User: A proline on a strand, with leucine, isoleucine and tyrosine nearby, marks the site on this target, a peptidase A2 domain-containing protein from candidate phyla bacteria.

The target is: MQYAKFPFTSIGKTYLGTISRPYALIEIGSKHISYWIPAEAIVDTGADYTLFPRNYADLLNVNLNIECKPDTTLGVGGSETIYLCKNLVKIKIGQWQKIVPVGFLERNDVPLLLGRLGCLEVFRLLFNNQITYFDGEK

The starting nanobody is: EVQLVESGGGLVQAGGSLRLFCAASGFSVSDYFMAWLRQAPGKRREWVALIKTDGGTFYADSVKDRFTISRDNAKNTVSLQMNSLKPEDTAIYFCARQDGGVYDLWGQGTQVTVSS

Predicted complex (target, then binder):
């Protein structure tokens, strides 16, 4: 069963050729809102968690101090707080829809990433000819 | 520098219509997802509408079928046509650019007030 497919997004032309990235169009919700927020997200198999910029906590009406568990990670400028949330954030990828464990970062200058836990690793995920396929078993 | 400037806000009676404009400079609106968000007094900023680079559109349920987002690539503007306005649509409306899922550029907002 194919849930979704997305062509890569061209980001520019270089001497070595056109550079394209594996963006997916996703829709994001939470238990606190009645609508979905569309966003581009980078398909990042190197990321453990699906990661949101800080401002998505406000857009999703998530109280990070009450509903999430803070953790400390090492970043480029030193330690960085991440807010780990489970059972709260919903993600649609085509026909696939699940509550996904996620992290909210303290900053807004990082891209939205789809990571492995409860998300990318549940698919037969294929990059083929600059298309990302999100397939299920069989 | 890159900038977004909203215009077209004002006072309108319930049931009326209003068209907001967002002028972009320093980048092309066709290269990014562009969105309208709004903030009513004492409330959080909420998403209203979004237009993708390919022209596809999305709307919050509260405004679907009443509001229309559109883009004019030649004028480098994004518009929000708001019909059948209600007092609960009263808010400051912001234009924003989304790049890679990040809302990284905002206008200063334009006030819309809907009276009964």
């Amino acid at each position: 069963m194919q849930y979704a497919k997305f062509p890569f997004t061209s980001i520019g032309k270089t001497y070595l050729g056109t550079i394209s990235r594996p963006y997916a169009l996703i829709e994001i919700g939470s238990k606190h809102i009645s609508y979905w927020i569309p966003a581009e997200a980078i398909v990042d198999t190197g990321a453990d968690y699906t990661l949101f910029p800080r401002n998505y906590a406000d857009l999703l009406n998530v109280n990070l101090n009450i509903e999430c568990k803070p953790d400390t990670t090492l970043g480029v400028g030193g330690s960085e707080t991440i807010y780990l949330c489970k059972n709260l954030v919903k993600i649609k990828i085509g026909q696939w829809q699940k509550i996904v464990p996620v992290g909210f970062l303290e900053r807004n200058d990082v891209p939205l990433l789809l990571g492995r836990l409860g998300c990318l690793e549940v698919f037969r995920l294929l990059f083929n000819n600059q298309i990302t396929y999100f397939d299920g078993e069989k | 520098e890159v900038q977004l400037v909203e215009s077209g806000g004002g006072l309108v009676q319930a049931g009326g219509s209003l068209r907001l404009f967002c002028a972009a400079s320093g980048f092309s609106v066709s290269d990014y997802f562009m969105a309208w968000l709004r903030q009513a007094p004492g409330k959080r900023r909420e998403w209203v509408a979004l237009i993708k680079t390919d022209g596809g559109t999305f709307y919050a349920d509260s405004v679907k079928d009443r509001f229309t987002i559109s883009r004019d690539n030649a004028k480098n503007t994004v518009s929000l046509q708001m019909n059948s306005l209600k007092p609960e649509d009263t808010a400051i409306y912001f234009c924003a650019r989304q790049d890679g899922g990040v809302y990284d550029l905002w206008g200063q907002g334009t006030q819309v007030t809907v009276s009964s």

How do they meet?

Reply: All structures here are computed predictions, and the outcomes come from evaluating their interfaces rather than from measurement. Numbering runs sequentially along each chain, with no antibody scheme.

That proline is target P38, contacted by binder W47 in the framework and L50 and F58 in CDR2. In CDR1, F33 rests against target L25 and E40, while CDR3 forms hydrogen bonds with the target's backbone.

User: What does the binder replacement L50->N do?

Reply: L50 lies against target P38, and changing it to asparagine is predicted to be damaging. N50 still reaches the proline, and some contacts shift elsewhere, including the loss of binder Q98's hydrogen bond to the P38 backbone. A polar amide probably suits the nonpolar ring less well than leucine does. The starting design remains the current lead.

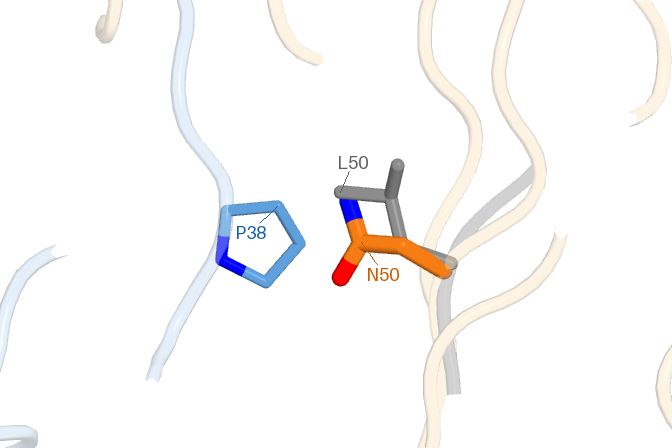
L50->N beside target P38, with the old side chain in gray, the new one in orange and the target in blue. The close-ups each come from a single predicted structure, whose polar contacts are dashed; the description keeps to bonds found in a majority of the models.

User: What about G100->I in CDR3?

Reply: G100 makes a backbone-to-backbone hydrogen bond with target L112. The replacement is predicted to be tolerated, with essentially no change, and is not kept. Isoleucine preserves that bond and adds packing against target Y23, I42 and P111. Fitting a beta-branched residue into this loop may cost as much as those contacts provide.

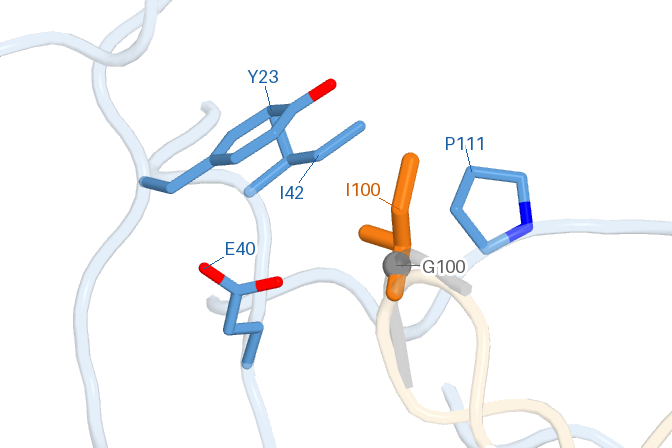
G100->I with target Y23, E40, I42 and P111.

User: How does a variant with both F58->V and G100->L fare?

Reply: Binder F58 spans target L25, E27 and P38, while G100 has its bond to target L112. Together, the replacements are predicted to be advantageous, and this variant becomes the current lead. V58 touches only P38, and L100 trades the backbone bond for packing on target Y23. Binder Y103 also gains target Y56, while binder V102 loses its packing on P111. Leucine against an aromatic ring is a plausible benefit, but this variant alone cannot separate the two replacements.

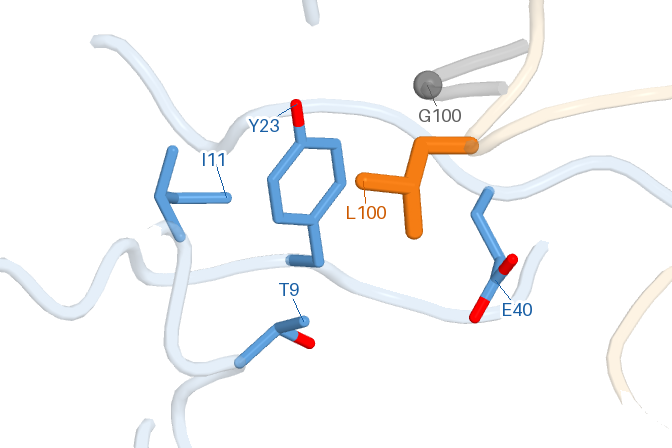
G100->L with target T9, I11, Y23 and E40.

User: And V58->I on that background?

Reply: V58 contacts target P38. Isoleucine here is predicted to be damaging, so valine stays. The extra carbon finds no new partner, leaving P38 as the sole contact, and the contacts do not explain the decline.

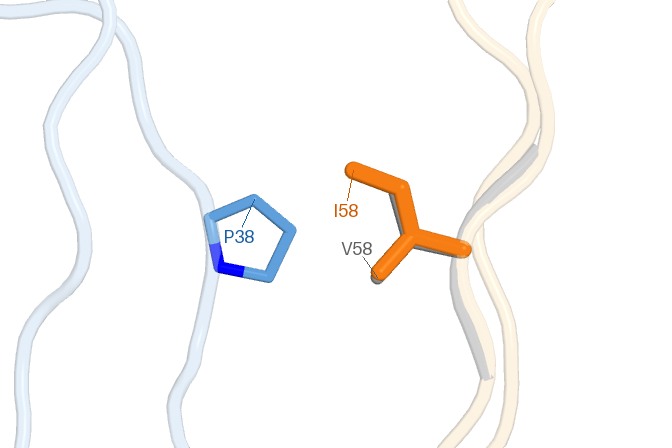
V58->I near target P38, with the old binder laid onto the new pose.

User: What happens with D99->N?

Reply: D99, in CDR3, has no consistent contact with the target. The prediction is that asparagine is advantageous, and it joins the current lead. N99 has no consistent partner either, so any explanation is tentative. Removing a negative charge might help near a site containing acidic residues, or might alter the loop's preferred shape.

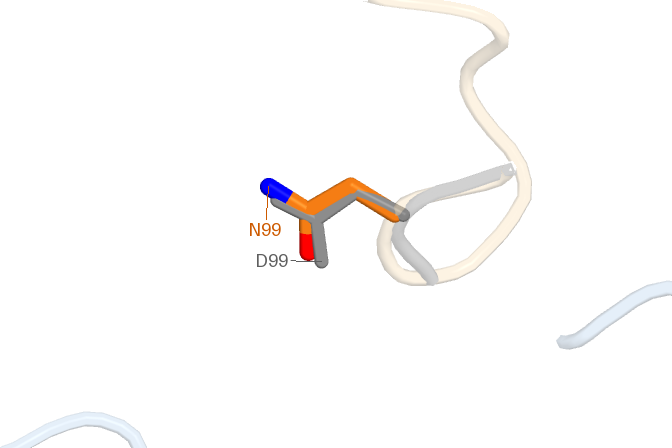
D99->N, with no target residue close enough to be drawn.

User: What does V58->F do now?

Reply: Valine still touches just target P38. Restoring phenylalanine is predicted to be advantageous, so the current lead now carries F58, N99 and L100. The ring reaches target E27 as well as P38. Elsewhere, binder D61 gains contact with target S34, and binder G101 loses a backbone bond to target E40. A broad, flat ring probably covers this patch better than valine. The result also suggests that L100 supplied the benefit in the earlier pair.

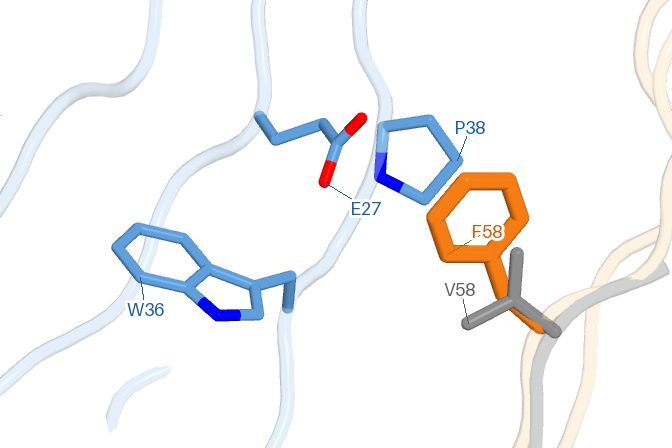
V58->F with target E27, W36 and P38.

User: How about Q98->M?

Reply: Q98 in CDR3 hydrogen-bonds to the backbone of target P38 and rests against A39. Methionine is predicted to be severely damaging. It retains the A39 contact but loses the hydrogen bond, and new backbone bonds from binder L100 and G101 to target E40 do not compensate. The likely lesson is that this stretch of target backbone needs a polar partner, which a nonpolar chain of similar length cannot supply.

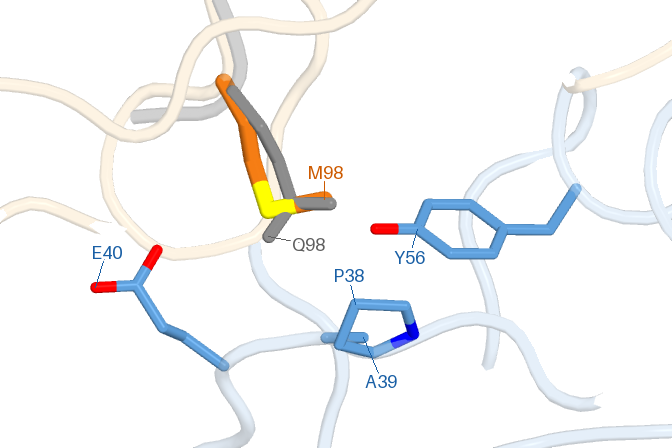
Q98->M with target P38, A39, E40 and Y56.

User: What is the effect of L100->F?

Reply: In the current lead, L100 sits against target T9 and Y23. This variant is predicted to be strongly damaging. Phenylalanine touches the same residues, while binder R44 loses its hydrogen bond to the backbone of target V62, among other shifts. The larger, rigid ring may fit poorly enough to nudge the binder out of position.

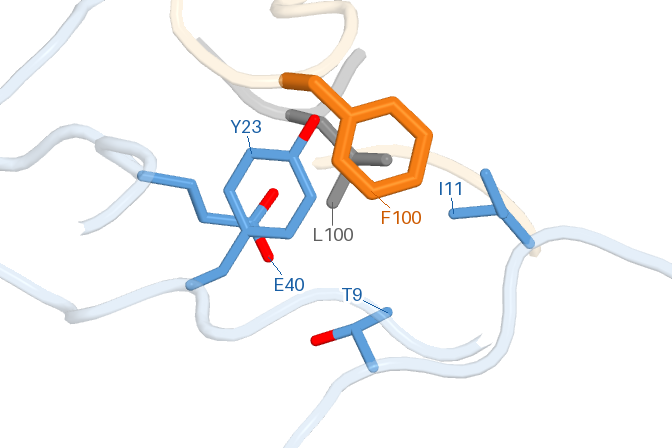
L100->F with target T9, I11, Y23 and E40.

User: And K52->T in CDR2?

Reply: K52 only grazes target L25 and P38. A heavily damaging effect is predicted for threonine. T52 makes no lasting contact, binder F58 loses target E27, and binder D61 loses both its packing and its hydrogen bond with target S34. Lysine may therefore matter indirectly, by supporting the arrangement of CDR2 and its neighbors.

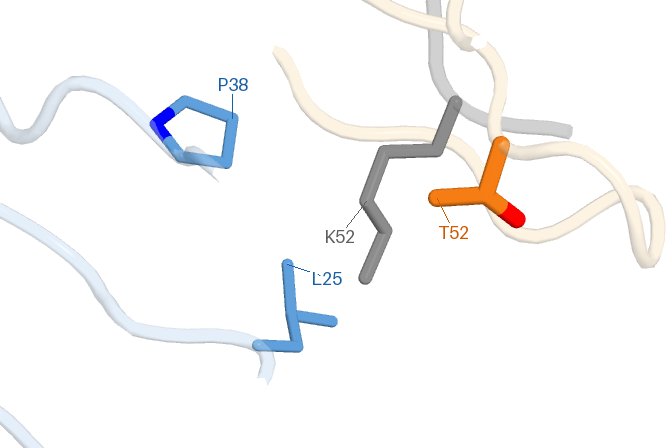
K52->T with target L25 and P38.

User: What comes of F58->L?

Reply: F58 covers target E27 and P38. Leucine is predicted to be very damaging. It keeps only P38, and the hydrogen bond from binder D61 to target S34 disappears. Like valine and isoleucine, it fails to reach E27, which suggests that the ring's reach and shape matter beyond simple hydrophobicity.

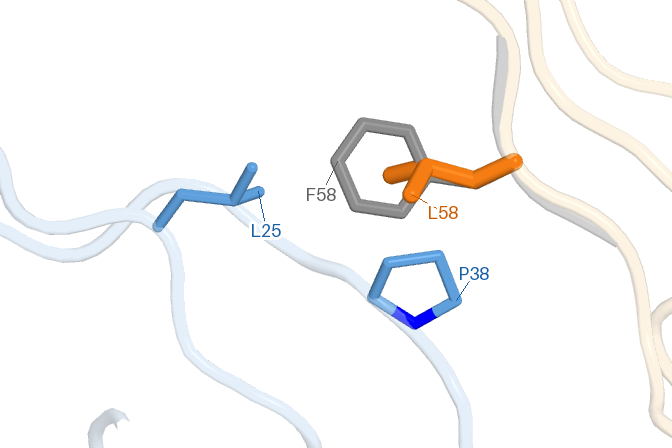
F58->L near target L25 and P38, with the old binder laid onto the new pose.

User: Suppose F58->Y and G101->W are made together?

Reply: F58 lies on target E27 and P38, and the backbone of G101 in CDR3 hydrogen-bonds to target Y56. The pair is predicted to be severely damaging. The binder can no longer be placed reliably on the target, so no new contacts can be described. Tryptophan may crowd a space that glycine fits, but the added hydroxyl at position 58 could also contribute, and neither can be blamed alone.

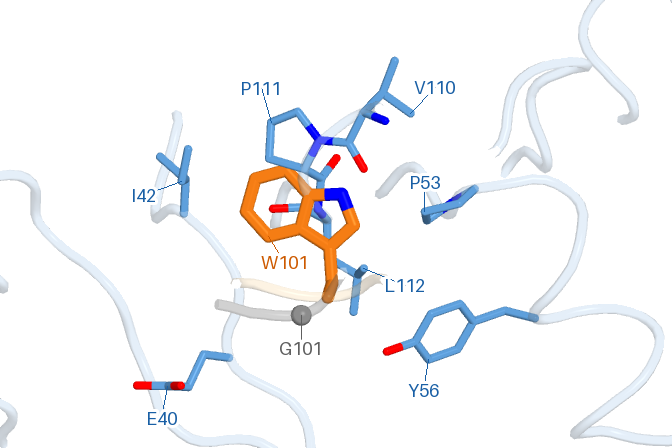
G101->W laid onto the earlier design's pose, with target residues including E40, Y56, P111 and L112.

User: How does Y103->F turn out?

Reply: Y103 in CDR3 leans on Y56 and L59 in a target helix. Removing its hydroxyl is predicted to be damaging. Phenylalanine keeps both contacts, and binder Q98 even gains a hydrogen bond to Y56, so the contacts offer no clear cause.

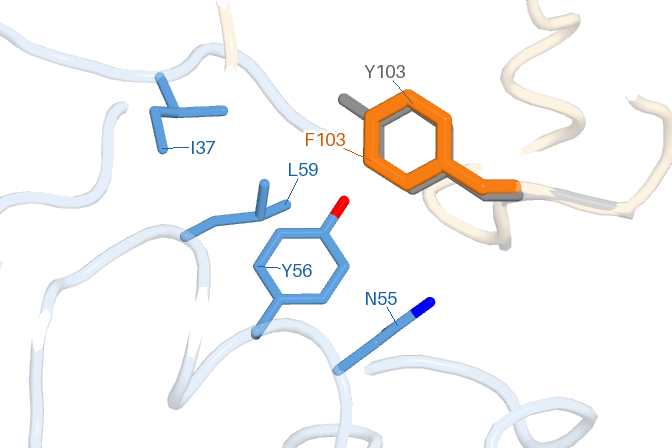
Y103->F with target I37, N55, Y56 and L59.

User: What about L50->F?

Reply: L50 rests on target P38. Predictions mark phenylalanine as highly damaging here. It still touches the proline, but binder F58 loses target E27, perhaps because the new ring crowds it. Taken with the asparagine variant, this suggests that position 50 needs both nonpolar character and moderate size.

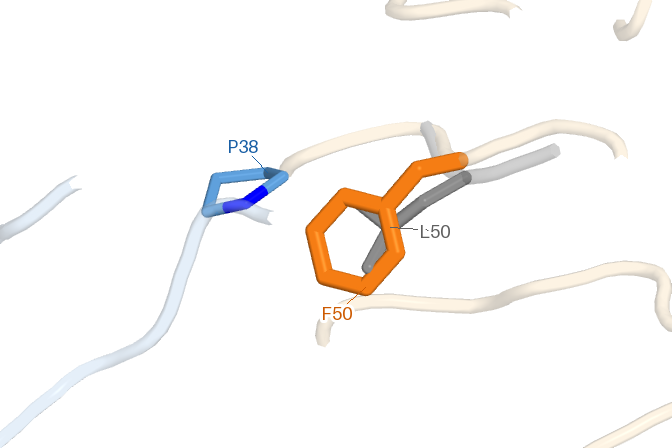
L50->F beside target P38.

User: What does Y59->R do?

Reply: Binder Y59 in CDR2 makes only glancing contact with target Y35. The replacement is predicted to be damaging. Arginine brushes Y35 just as lightly, leaving no explanation in the contacts. The tyrosine might instead help support the nanobody's own structure.

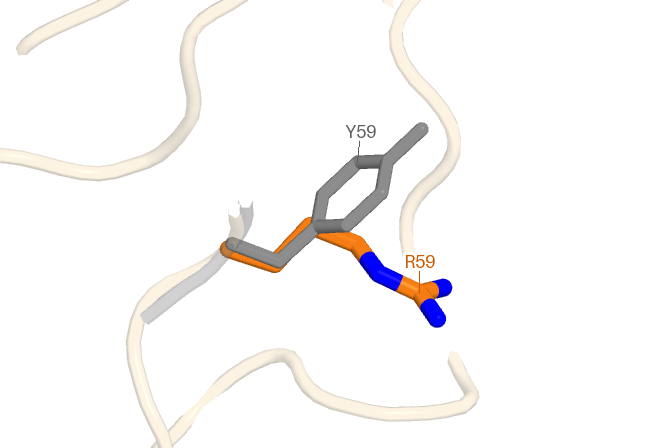
Y59->R, with no target residue near enough to be drawn.

User: And V102->W?

Reply: V102 in CDR3 skims the target loop of N108, D109, V110 and P111. Tryptophan is predicted to be strongly damaging. It packs against target P53, N108, D109 and V110, but binder Y103 loses target Y56 and binder D61 loses target S34. The bulky ring probably gains its own contacts by displacing useful ones elsewhere.

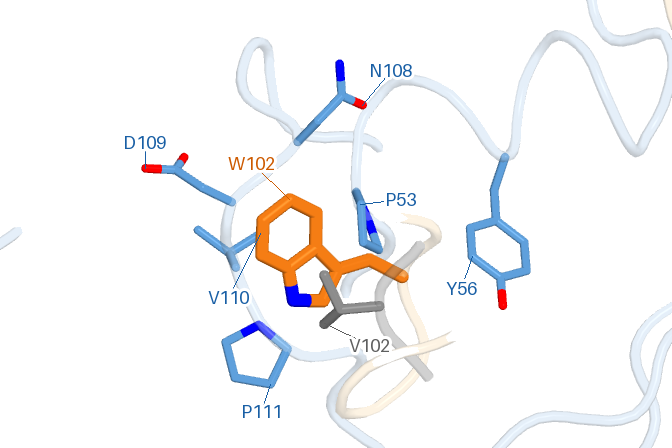
V102->W with target P53, Y56, N108, D109, V110 and P111.

User: Which design comes out best overall?

Reply: It is the variant carrying D99->N and G100->L, with the original F58 restored. It is predicted to be far better than the starting design, and its interface is modelled with confidence.

Its sequence is: EVQLVESGGGLVQAGGSLRLFCAASGFSVSDYFMAWLRQAPGKRREWVALIKTDGGTFYADSVKDRFTISRDNAKNTVSLQMNSLKPEDTAIYFCARQNLGVYDLWGQGTQVTVSS

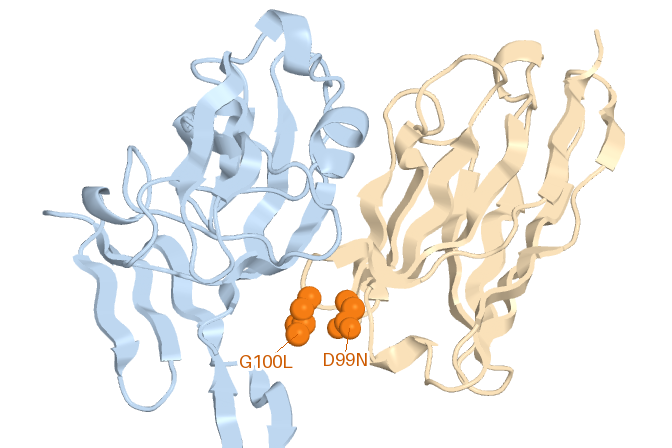
The whole final complex, with the target in pale blue, the binder in pale orange and the side chains changed by D99->N and G100->L as orange spheres.

User: So what does this target want from a binder?

Reply: The predictions favor well-fitted nonpolar cover for target P38, with leucine at binder position 50 and phenylalanine at 58, whose ring also reaches target E27. In CDR3, they favor glutamine at 98 to bond with the P38 backbone, neutral asparagine over aspartate at 99, leucine at 100 against target T9 and Y23, and tyrosine at 103 against target Y56 and L59.

Other modelled contacts surround these, though no variant tests them individually. Binder F33 meets target L25 and E40, binder W47 lies on target Y35, I37 and L59, and the backbone of binder G101 bonds to target Y56. In the framework, R44 forms a salt bridge with target D58, and D61 hydrogen-bonds to target S34.

The predictions argue against large rings at binder positions 50, 100 and 102, asparagine at 50, aliphatic side chains at 58, methionine at 98, and Y58 combined with W101. They also favor keeping binder K52 and Y59, despite their faint contact with the target. Throughout, a side chain that fits without disturbing its neighbors appears to count for more than one that simply touches more of the target.